# Fitting a helical minibinder to a calponin-homology domain

How does a small protein grip a surface where acids, bases and greasy side chains lie next to one another? Covering the nonpolar parts is favorable, but any charge buried along with them needs a partner to replace the water it loses. That was the problem posed by this largely helical site on a calponin-homology (CH) domain-containing protein from the bony vertebrates (Euteleostomi). All structures and binding changes described here were computed, and none was measured.

Target sequence: MLLDWCRAKTRGYEHVDIQNFSSSWSDGMAFCALVHHFFPEAFDYSQLSPQDRRRNFEVAFSAAETHAECPQLLDVEDMVRMKEPDWKCVYTYIQEFYRCLVQKGLVKTKKS

Starting minibinder, 69 residues: NNDEIIIKIIQKIMAILAKLITAVNKLMRERKEDDDDDDDDEGRILQRLYEIALELYIELAEMLEKLEQ

Folding the sequences together gives this model.
């Protein structure tokens, strides 16, 4: 399940406790933690703050596009403007991020 | 092989659907912000398109998981 995957990959990241695809992603820290897990050289996670939502979205989406070739499907200004993001759009983005990682060989799949 | 070809096709469709899903969501949100006409036919068509696209996207993701296992 994609949610459990997100939880596992962000374990130990400060300010992150992923419980859903909506409110848990509203400050952008969950996006940053997930991207940083796979690309720790892309940015310094310890320099991020949950209060700086715009920066968090910009850092995460830019790093995902640069390093995973995951297109920026979510607009930073829209994410900042919304009190709580639409879970369907977050799910879609994260699923695309997952798929891009599989294509790059950074996430292993098992044969059935 | 056939599985590799099918996987690539599904991945391409999913990438297109993801762009469609997020684009339609943005348009639906902008209509609500700019217009208090929430019950017109265009709004209902956009909602329906969004739901169909998302349902197909999820089904394709499940198919992809099965093919990769």
């Amino acid at each position: 399940m994609l949610l459990d995957w997100c939880r596992a990959k962000t374990r130990g990241y400060e300010h992150v406790d992923i419980q859903n695809f909506s409110s848990s992603w509203s400050d952008g820290m969950a996006f940053c933690a997930l991207v940083h897990h796979f690309f720790p050289e892309a940015f310094d996670y310890s320099q991020l703050s949950p209060q700086d939502r715009r920066r968090n979205f910009e850092v995460a989406f830019s790093a995902a596009e640069t390093h995973a070739e995951c297109p920026q499907l979510l607009d930073v200004e829209d994410m900042v403007r919304m009190k709580e993001p639409d879970w369907k759009c977050v799910y879609t983005y994260i699923q695309e991020f997952y798929r891009c990682l599989v294509q790059k060989g950074l996430v292993k799949t098992k044969k059935s | 092989n056939n599985d590799e070809i099918i996987i690539k096709i599904i991945q391409k469709i999913m990438a297109i659907l993801a762009k469609l899903i997020t684009a339609v969501n943005k348009l639906m949100r902008e209509r609500k912000e700019d217009d208090d006409d929430d019950d017109d036919d265009e709004g209902r068509i956009l909602q329906r398109l969004y739901e169909i696209a998302l349902e197909l996207y999820i089904e394709l993701a499940e198919m992809l998981e099965k093919l990769e296992q």

The binder began with two helices against the target. Helix 1 ran from the target's Arg99 and Gln103, past Leu73 and Cys89, to Asp78 and Met82. Helix 2 lay along the target's Lys88, Tyr91, Thr92, Gln95 and Glu96. Each design was compared with the parent sequence, meaning the best one up to that point.

## 1. Ile21Asp

The Ile21Asp substitution was predicted to compromise affinity severely. Ile21, on binder helix 1, had only grazed the target's Thr92, and the variant could not be placed on the target with confidence. A carboxylate here probably lost water without finding a partner, and aspartate is also a poor helix former. Ile21 stayed.

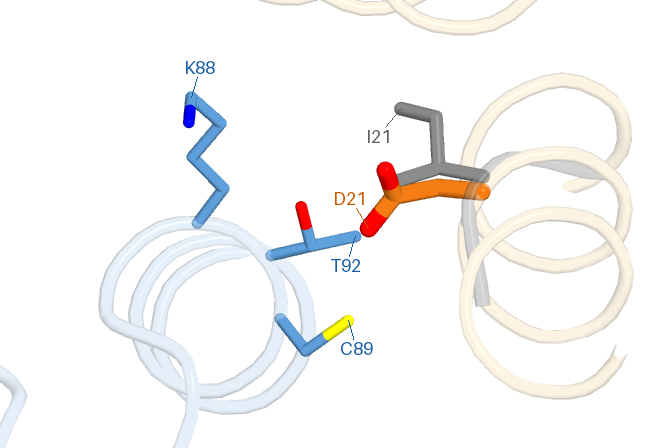
Ile21Asp overlaid on the parent's pose near target Lys88, Cys89 and Thr92, with the old side chain gray, the new one orange and target residues blue. The close-ups each come from a single predicted structure, whose polar contacts are dashed; some don't hold up in repeat predictions, and the text doesn't count them.

## 2. Arg29Met and Gln69Ser

Arg29Met with Gln69Ser, compared with the parent sequence, was predicted to reduce affinity. Arg29 on helix 1 had formed a salt bridge with the target's Asp78 and rested against Met82, while the C-terminal Gln69 only brushed target Lys110 and Lys111. No reliable binding arrangement emerged, and neither substitution could be blamed individually. Both were dropped.

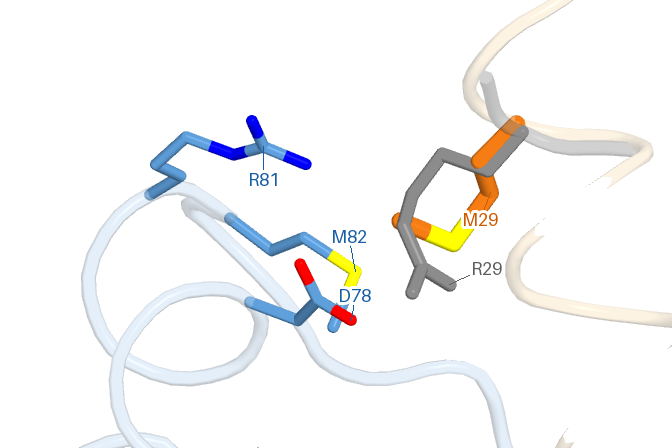
Arg29Met beside target Asp78, Arg81 and Met82.

## 3. Gln69His

Versus the parent sequence, the Gln69His variant was predicted to be the weaker binder. Its placement was uncertain, and glutamine's faint contact with the target's Lys110 and Lys111 offered little explanation. Gln69 was retained.

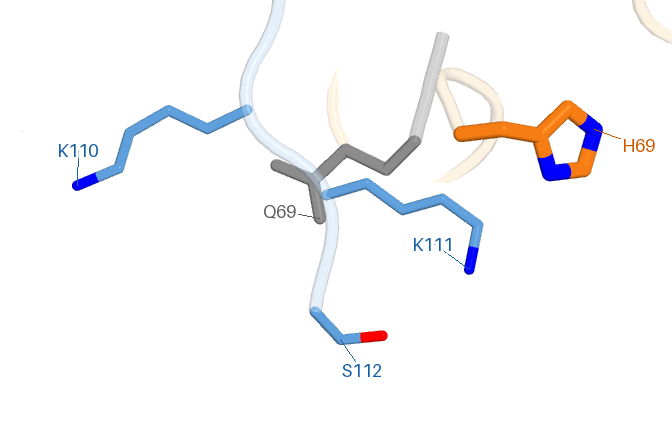
Gln69His near target Lys110, Lys111 and Ser112.

## 4. Thr22Met and Ala61Tyr

The modelled interaction of the Thr22Met and Ala61Tyr variant lost strength against the parent sequence. Thr22 on helix 1 had nestled against the target's Leu73 and Cys89, and Ala61 on helix 2 had just reached Gln95. Either larger side chain could have crowded the interface, but the variant had no trustworthy pose in which to check. Neither was kept.

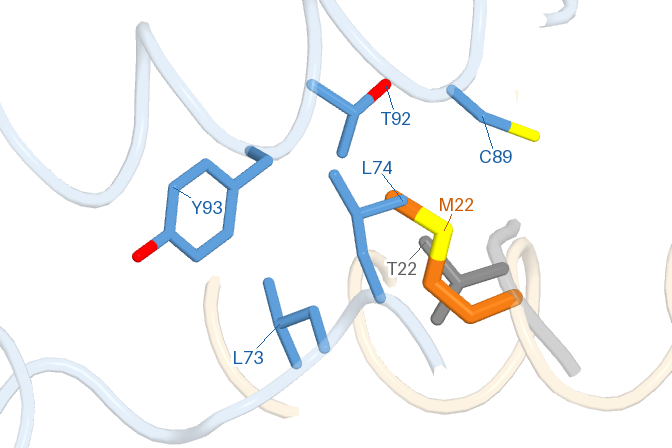
Thr22Met among target Leu73, Leu74, Cys89, Thr92 and Tyr93.

## 5. Arg29Phe

The Arg29Phe substitution boosted predicted affinity. Phenylalanine gave up the salt bridge to the target's Asp78, but still lay against Asp78 and Met82 and now reached Arg81. Binder Tyr50 gained packing against target Asp86, and Leu54 against Trp87, while binder Asn25 lost its hydrogen bond to Asp86.

A flat, rigid ring plausibly covered the nonpolar parts of this patch better than a flexible chain. Loss of the salt bridge alone was therefore an unlikely explanation for design 2. This variant became the parent sequence.

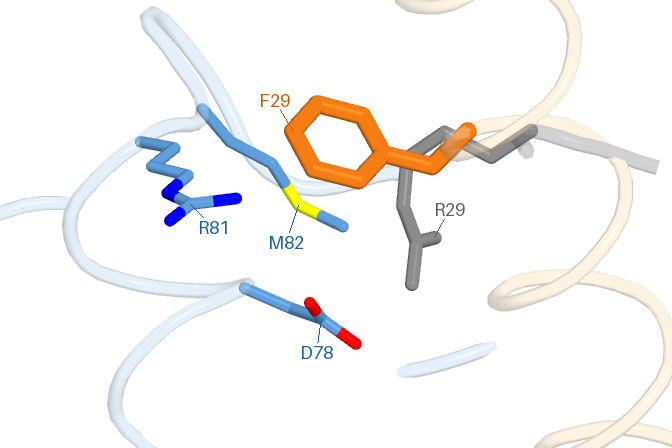
Arg29Phe beside target Asp78, Arg81 and Met82.

## 6. Glu65Trp

Glu65Trp, compared with the parent sequence, was predicted to leave affinity about the same. Glu65, late in helix 2, had no consistent partner. Tryptophan reached the target's Met1, Leu2 and Tyr98 and hydrogen-bonded to Gln95, which binder Met14 and Ala61 now also packed against. The extra contact brought no clear predicted benefit, so Glu65 remained.

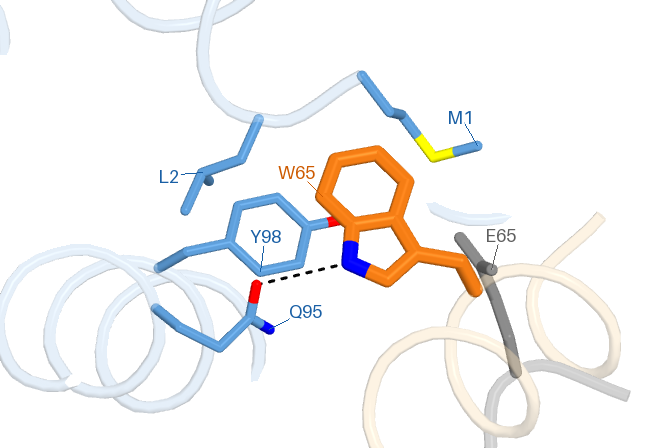
Glu65Trp with target Met1, Leu2, Gln95 and Tyr98.

## 7. Ala61Trp

Versus the parent sequence, the Ala61Trp variant was predicted to be a much weaker binder. Alanine had only skimmed the target's Gln95, yet the tryptophan variant found no convincing pose. Together with the tyrosine in design 4, this suggested too little room for an aromatic ring. Ala61 was kept.

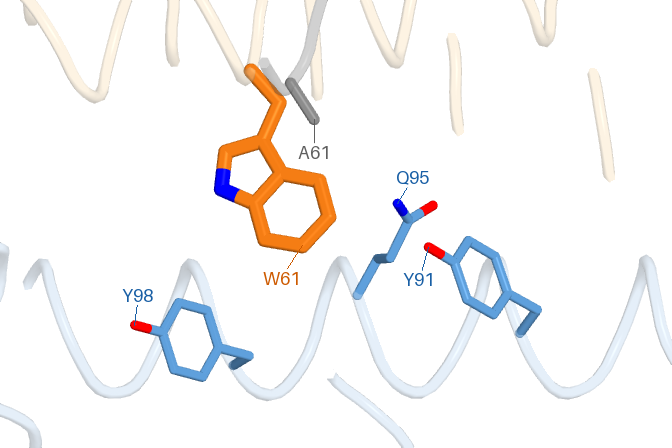
Ala61Trp near target Tyr91, Gln95 and Tyr98.

## 8. Asn2Glu

The modelled interaction of the Asn2Glu variant gained strength over the parent sequence. Neither residue made steady contact with the target, so the interface did not explain the result. One possibility was helix stabilization, since a negative charge suits the N-terminal end of a helix. Glu2 was carried forward.

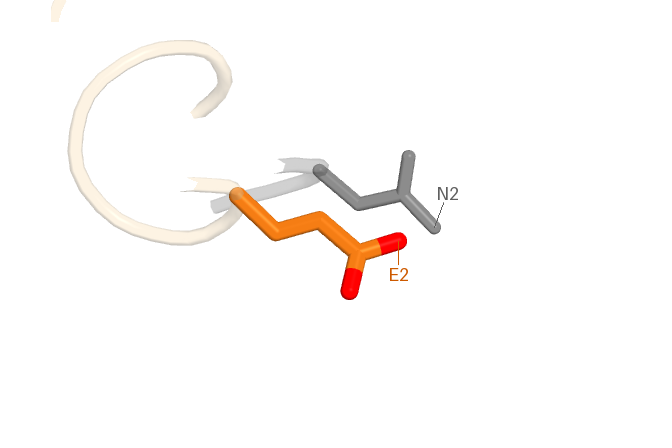
Asn2Glu, with no target residue close enough to be drawn.

## 9. Gln11Asn and Gln69Asn

The Gln11Asn and Gln69Asn substitutions together boosted predicted affinity. On helix 1, Gln11 had packed against the target's Arg99 and hydrogen-bonded to it through the binder backbone. The shorter Asn11 kept this arrangement and added a side-chain hydrogen bond.

At the C-terminus, Asn69 replaced a glancing contact with a hydrogen bond from its backbone to target Lys110. Binder Glu68 paired backbone to backbone with target Lys111, and binder Leu64 settled against Arg99, although Tyr50 lost its packing on target Cys89. Better polar geometry at either site could have been responsible. Both substitutions entered the parent sequence.

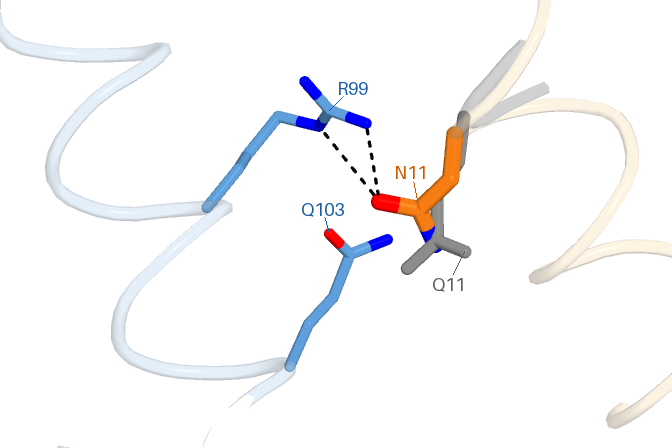
Gln11Asn beside target Arg99 and Gln103.

## 10. Lys26Met

Lys26Met, compared with the parent sequence, was predicted to reduce affinity sharply. Lys26 on helix 1 had formed salt bridges with the target's Asp75 and Asp78, and the variant could not be confidently positioned. Methionine has similar reach but no charge, so it probably left these acids uncompensated. Lys26 stayed.

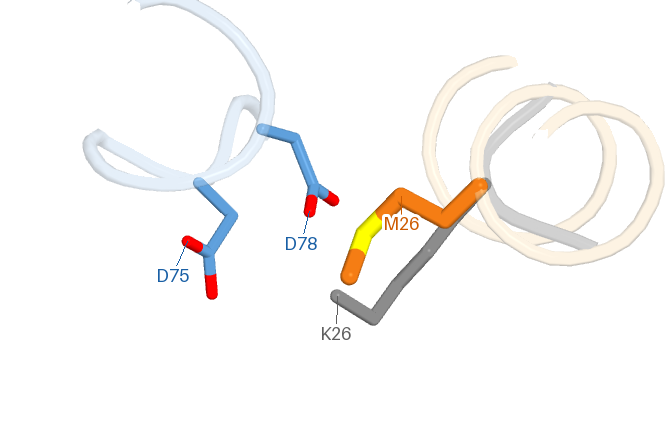
Lys26Met overlaid on the parent's pose beside target Asp75 and Asp78.

## 11. Ala18Val and Leu67Met

Versus the parent sequence, the Ala18Val and Leu67Met variant was predicted to bind far more weakly. Valine kept alanine's contact with the target's Glu96 and added Leu73, while binder residue 67 only grazed Lys111 in either form.

Further along helix 1, Ile21 lost touch with target Thr92, Thr22 with Leu73, and Lys26 lost its salt bridge to Asp75. Helix 2 gained some packing, with Tyr50 on target Cys89 and Leu54 on Thr92. The branched valine may have wedged helix 1 out of position, though the paired substitutions left that unproven. Both were discarded.

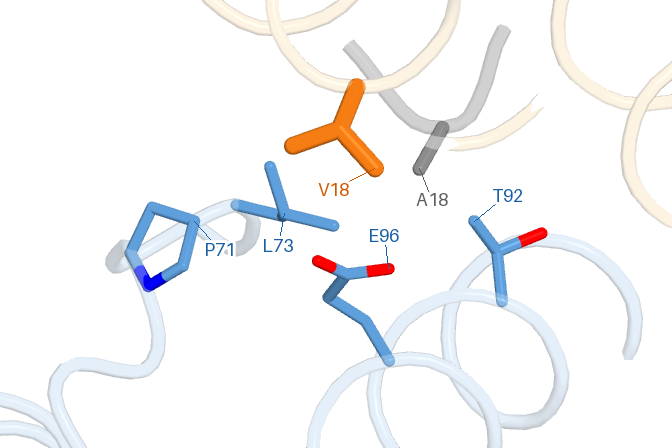
Ala18Val among target Pro71, Leu73, Thr92 and Glu96.

## 12. Ala18Leu

The modelled interaction of the Ala18Leu variant lost much of its strength against the parent sequence. Alanine had sat against the target's Glu96, whereas leucine yielded no dependable complex. Leucine forms helices readily, so bulk was the likelier problem, consistent with the valine design. Ala18 remained.

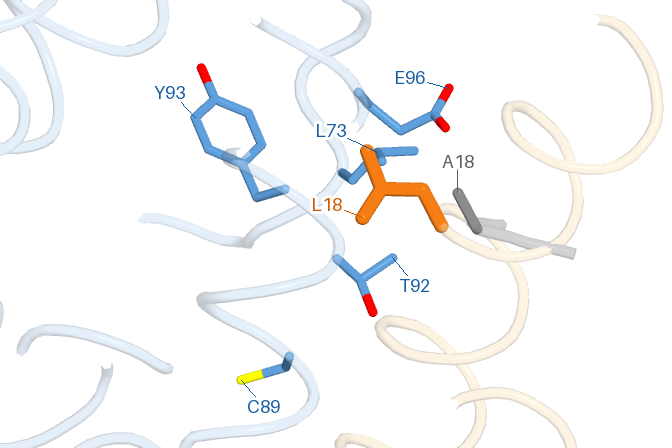
Ala18Leu overlaid on the parent's pose among target Leu73, Cys89, Thr92, Tyr93 and Glu96.

## 13. Asn25Tyr

The Asn25Tyr substitution boosted predicted affinity. Asn25, whose hydrogen bond had disappeared in design 5, packed only against the target's Cys89. Tyrosine kept that contact and extended across Met82 and Asp86. One helical turn from binder Phe29, it probably filled available space and broadened the aromatic cover over target Met82. Tyr25 joined the parent sequence.

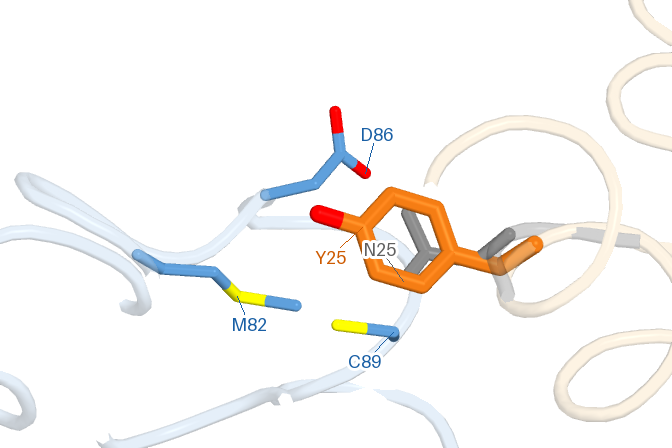
Asn25Tyr with target Met82, Asp86 and Cys89.

## 14. Tyr50Lys

Tyr50Lys, compared with the parent sequence, was predicted to reduce affinity. Tyr50 on helix 2 had packed against the target's Asp86 and Lys88 and hydrogen-bonded to Asp86 and the backbone of Cys89. Lysine formed a salt bridge with Asp86 and still touched Lys88, but lost the backbone bond and the packing on Asp86. An ion pair beside another positive charge apparently could not replace a well-seated ring and hydroxyl. Tyr50 was retained.

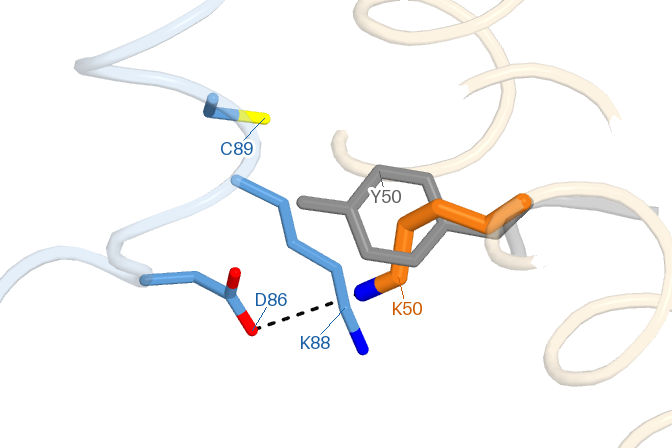
Tyr50Lys beside target Asp86, Lys88 and Cys89.

## 15. Glu51Asp and Glu65Trp

Versus the parent sequence, the Glu51Asp and Glu65Trp variant was predicted to be the weaker binder. On helix 2, Asp51 formed a salt bridge with the target's Lys88, where glutamate had no steady contact. Trp65 found no consistent partner, whereas Glu65 had by now been grazing target Tyr98.

The target's Arg99 gained a salt bridge to binder Glu68 but lost its packing with Asn11 and its hydrogen bond to that residue's backbone. That exchange may have outweighed the new ion pairs. Neither substitution was adopted.

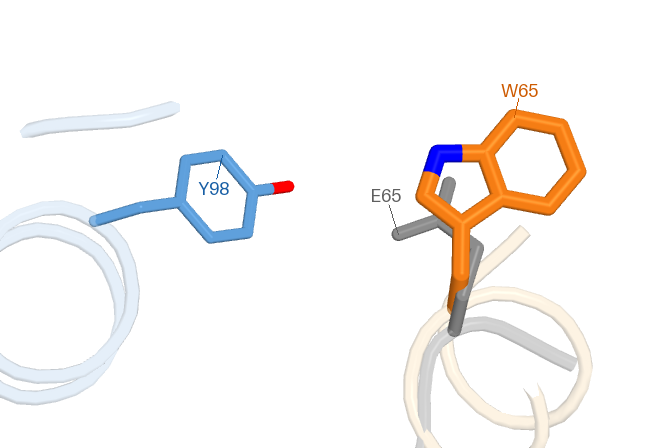
Glu65Trp near target Tyr98, in the design that also carried Glu51Asp.

## 16. Glu65Trp

The modelled interaction of the Glu65Trp variant lost strength against the parent sequence. Tryptophan traded a faint contact with the target's Tyr98 for packing on Met1. Target Arg99 again shifted toward binder Glu68 at the expense of Asn11, so that rearrangement had not required Asp51.

The same substitution had been neutral in design 6, before Asn11 and the other later changes were present. Its cost apparently depended on the surrounding sequence, possibly through Arg99. Glu65 was kept.

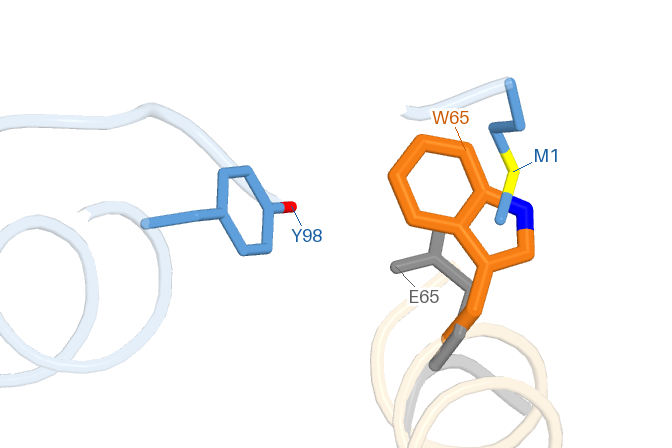
Glu65Trp near target Met1 and Tyr98.

## What the predictions favor for this target

The best sequence was design 13, carrying Asn2Glu, Gln11Asn, Asn25Tyr, Arg29Phe and Gln69Asn. It had a confidently modelled interface and was predicted to bind far better than the starting design.

Final sequence: NEDEIIIKIINKIMAILAKLITAVYKLMFERKEDDDDDDDDEGRILQRLYEIALELYIELAEMLEKLEN

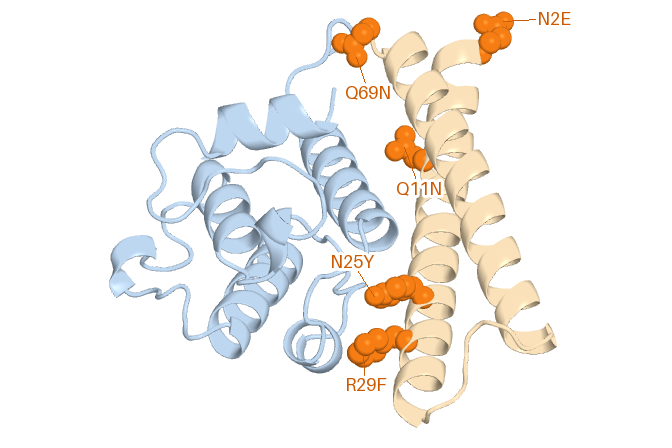
The final complex, with the target pale blue, the binder pale orange and side chains that differ from the start shown as orange spheres.

On binder helix 1, the predictions favored aromatic rings at 25 and 29 around the target's Met82, and a positive charge at 26 facing Asp75 and Asp78. They also favored a small residue at binder position 18 and nonpolar isoleucine at 21. Binder Asn11 engaged target Arg99, although its benefit was never separated from that of Asn69.

On helix 2, they favored tyrosine at 50, which combined packing with hydrogen bonds, and alanine at 61. Binder Leu54 and Tyr57 were never varied, but covered much of the target surface from Trp87 to Glu96, while Glu68 held the backbone of target Lys110 and Lys111.

The models argued against bulk at binder positions 18 and 61, an acid at 21, loss of the charge at 26, and tryptophan at 65 in the improved sequence. New salt bridges did not help when existing packing and hydrogen bonds were lost along the way.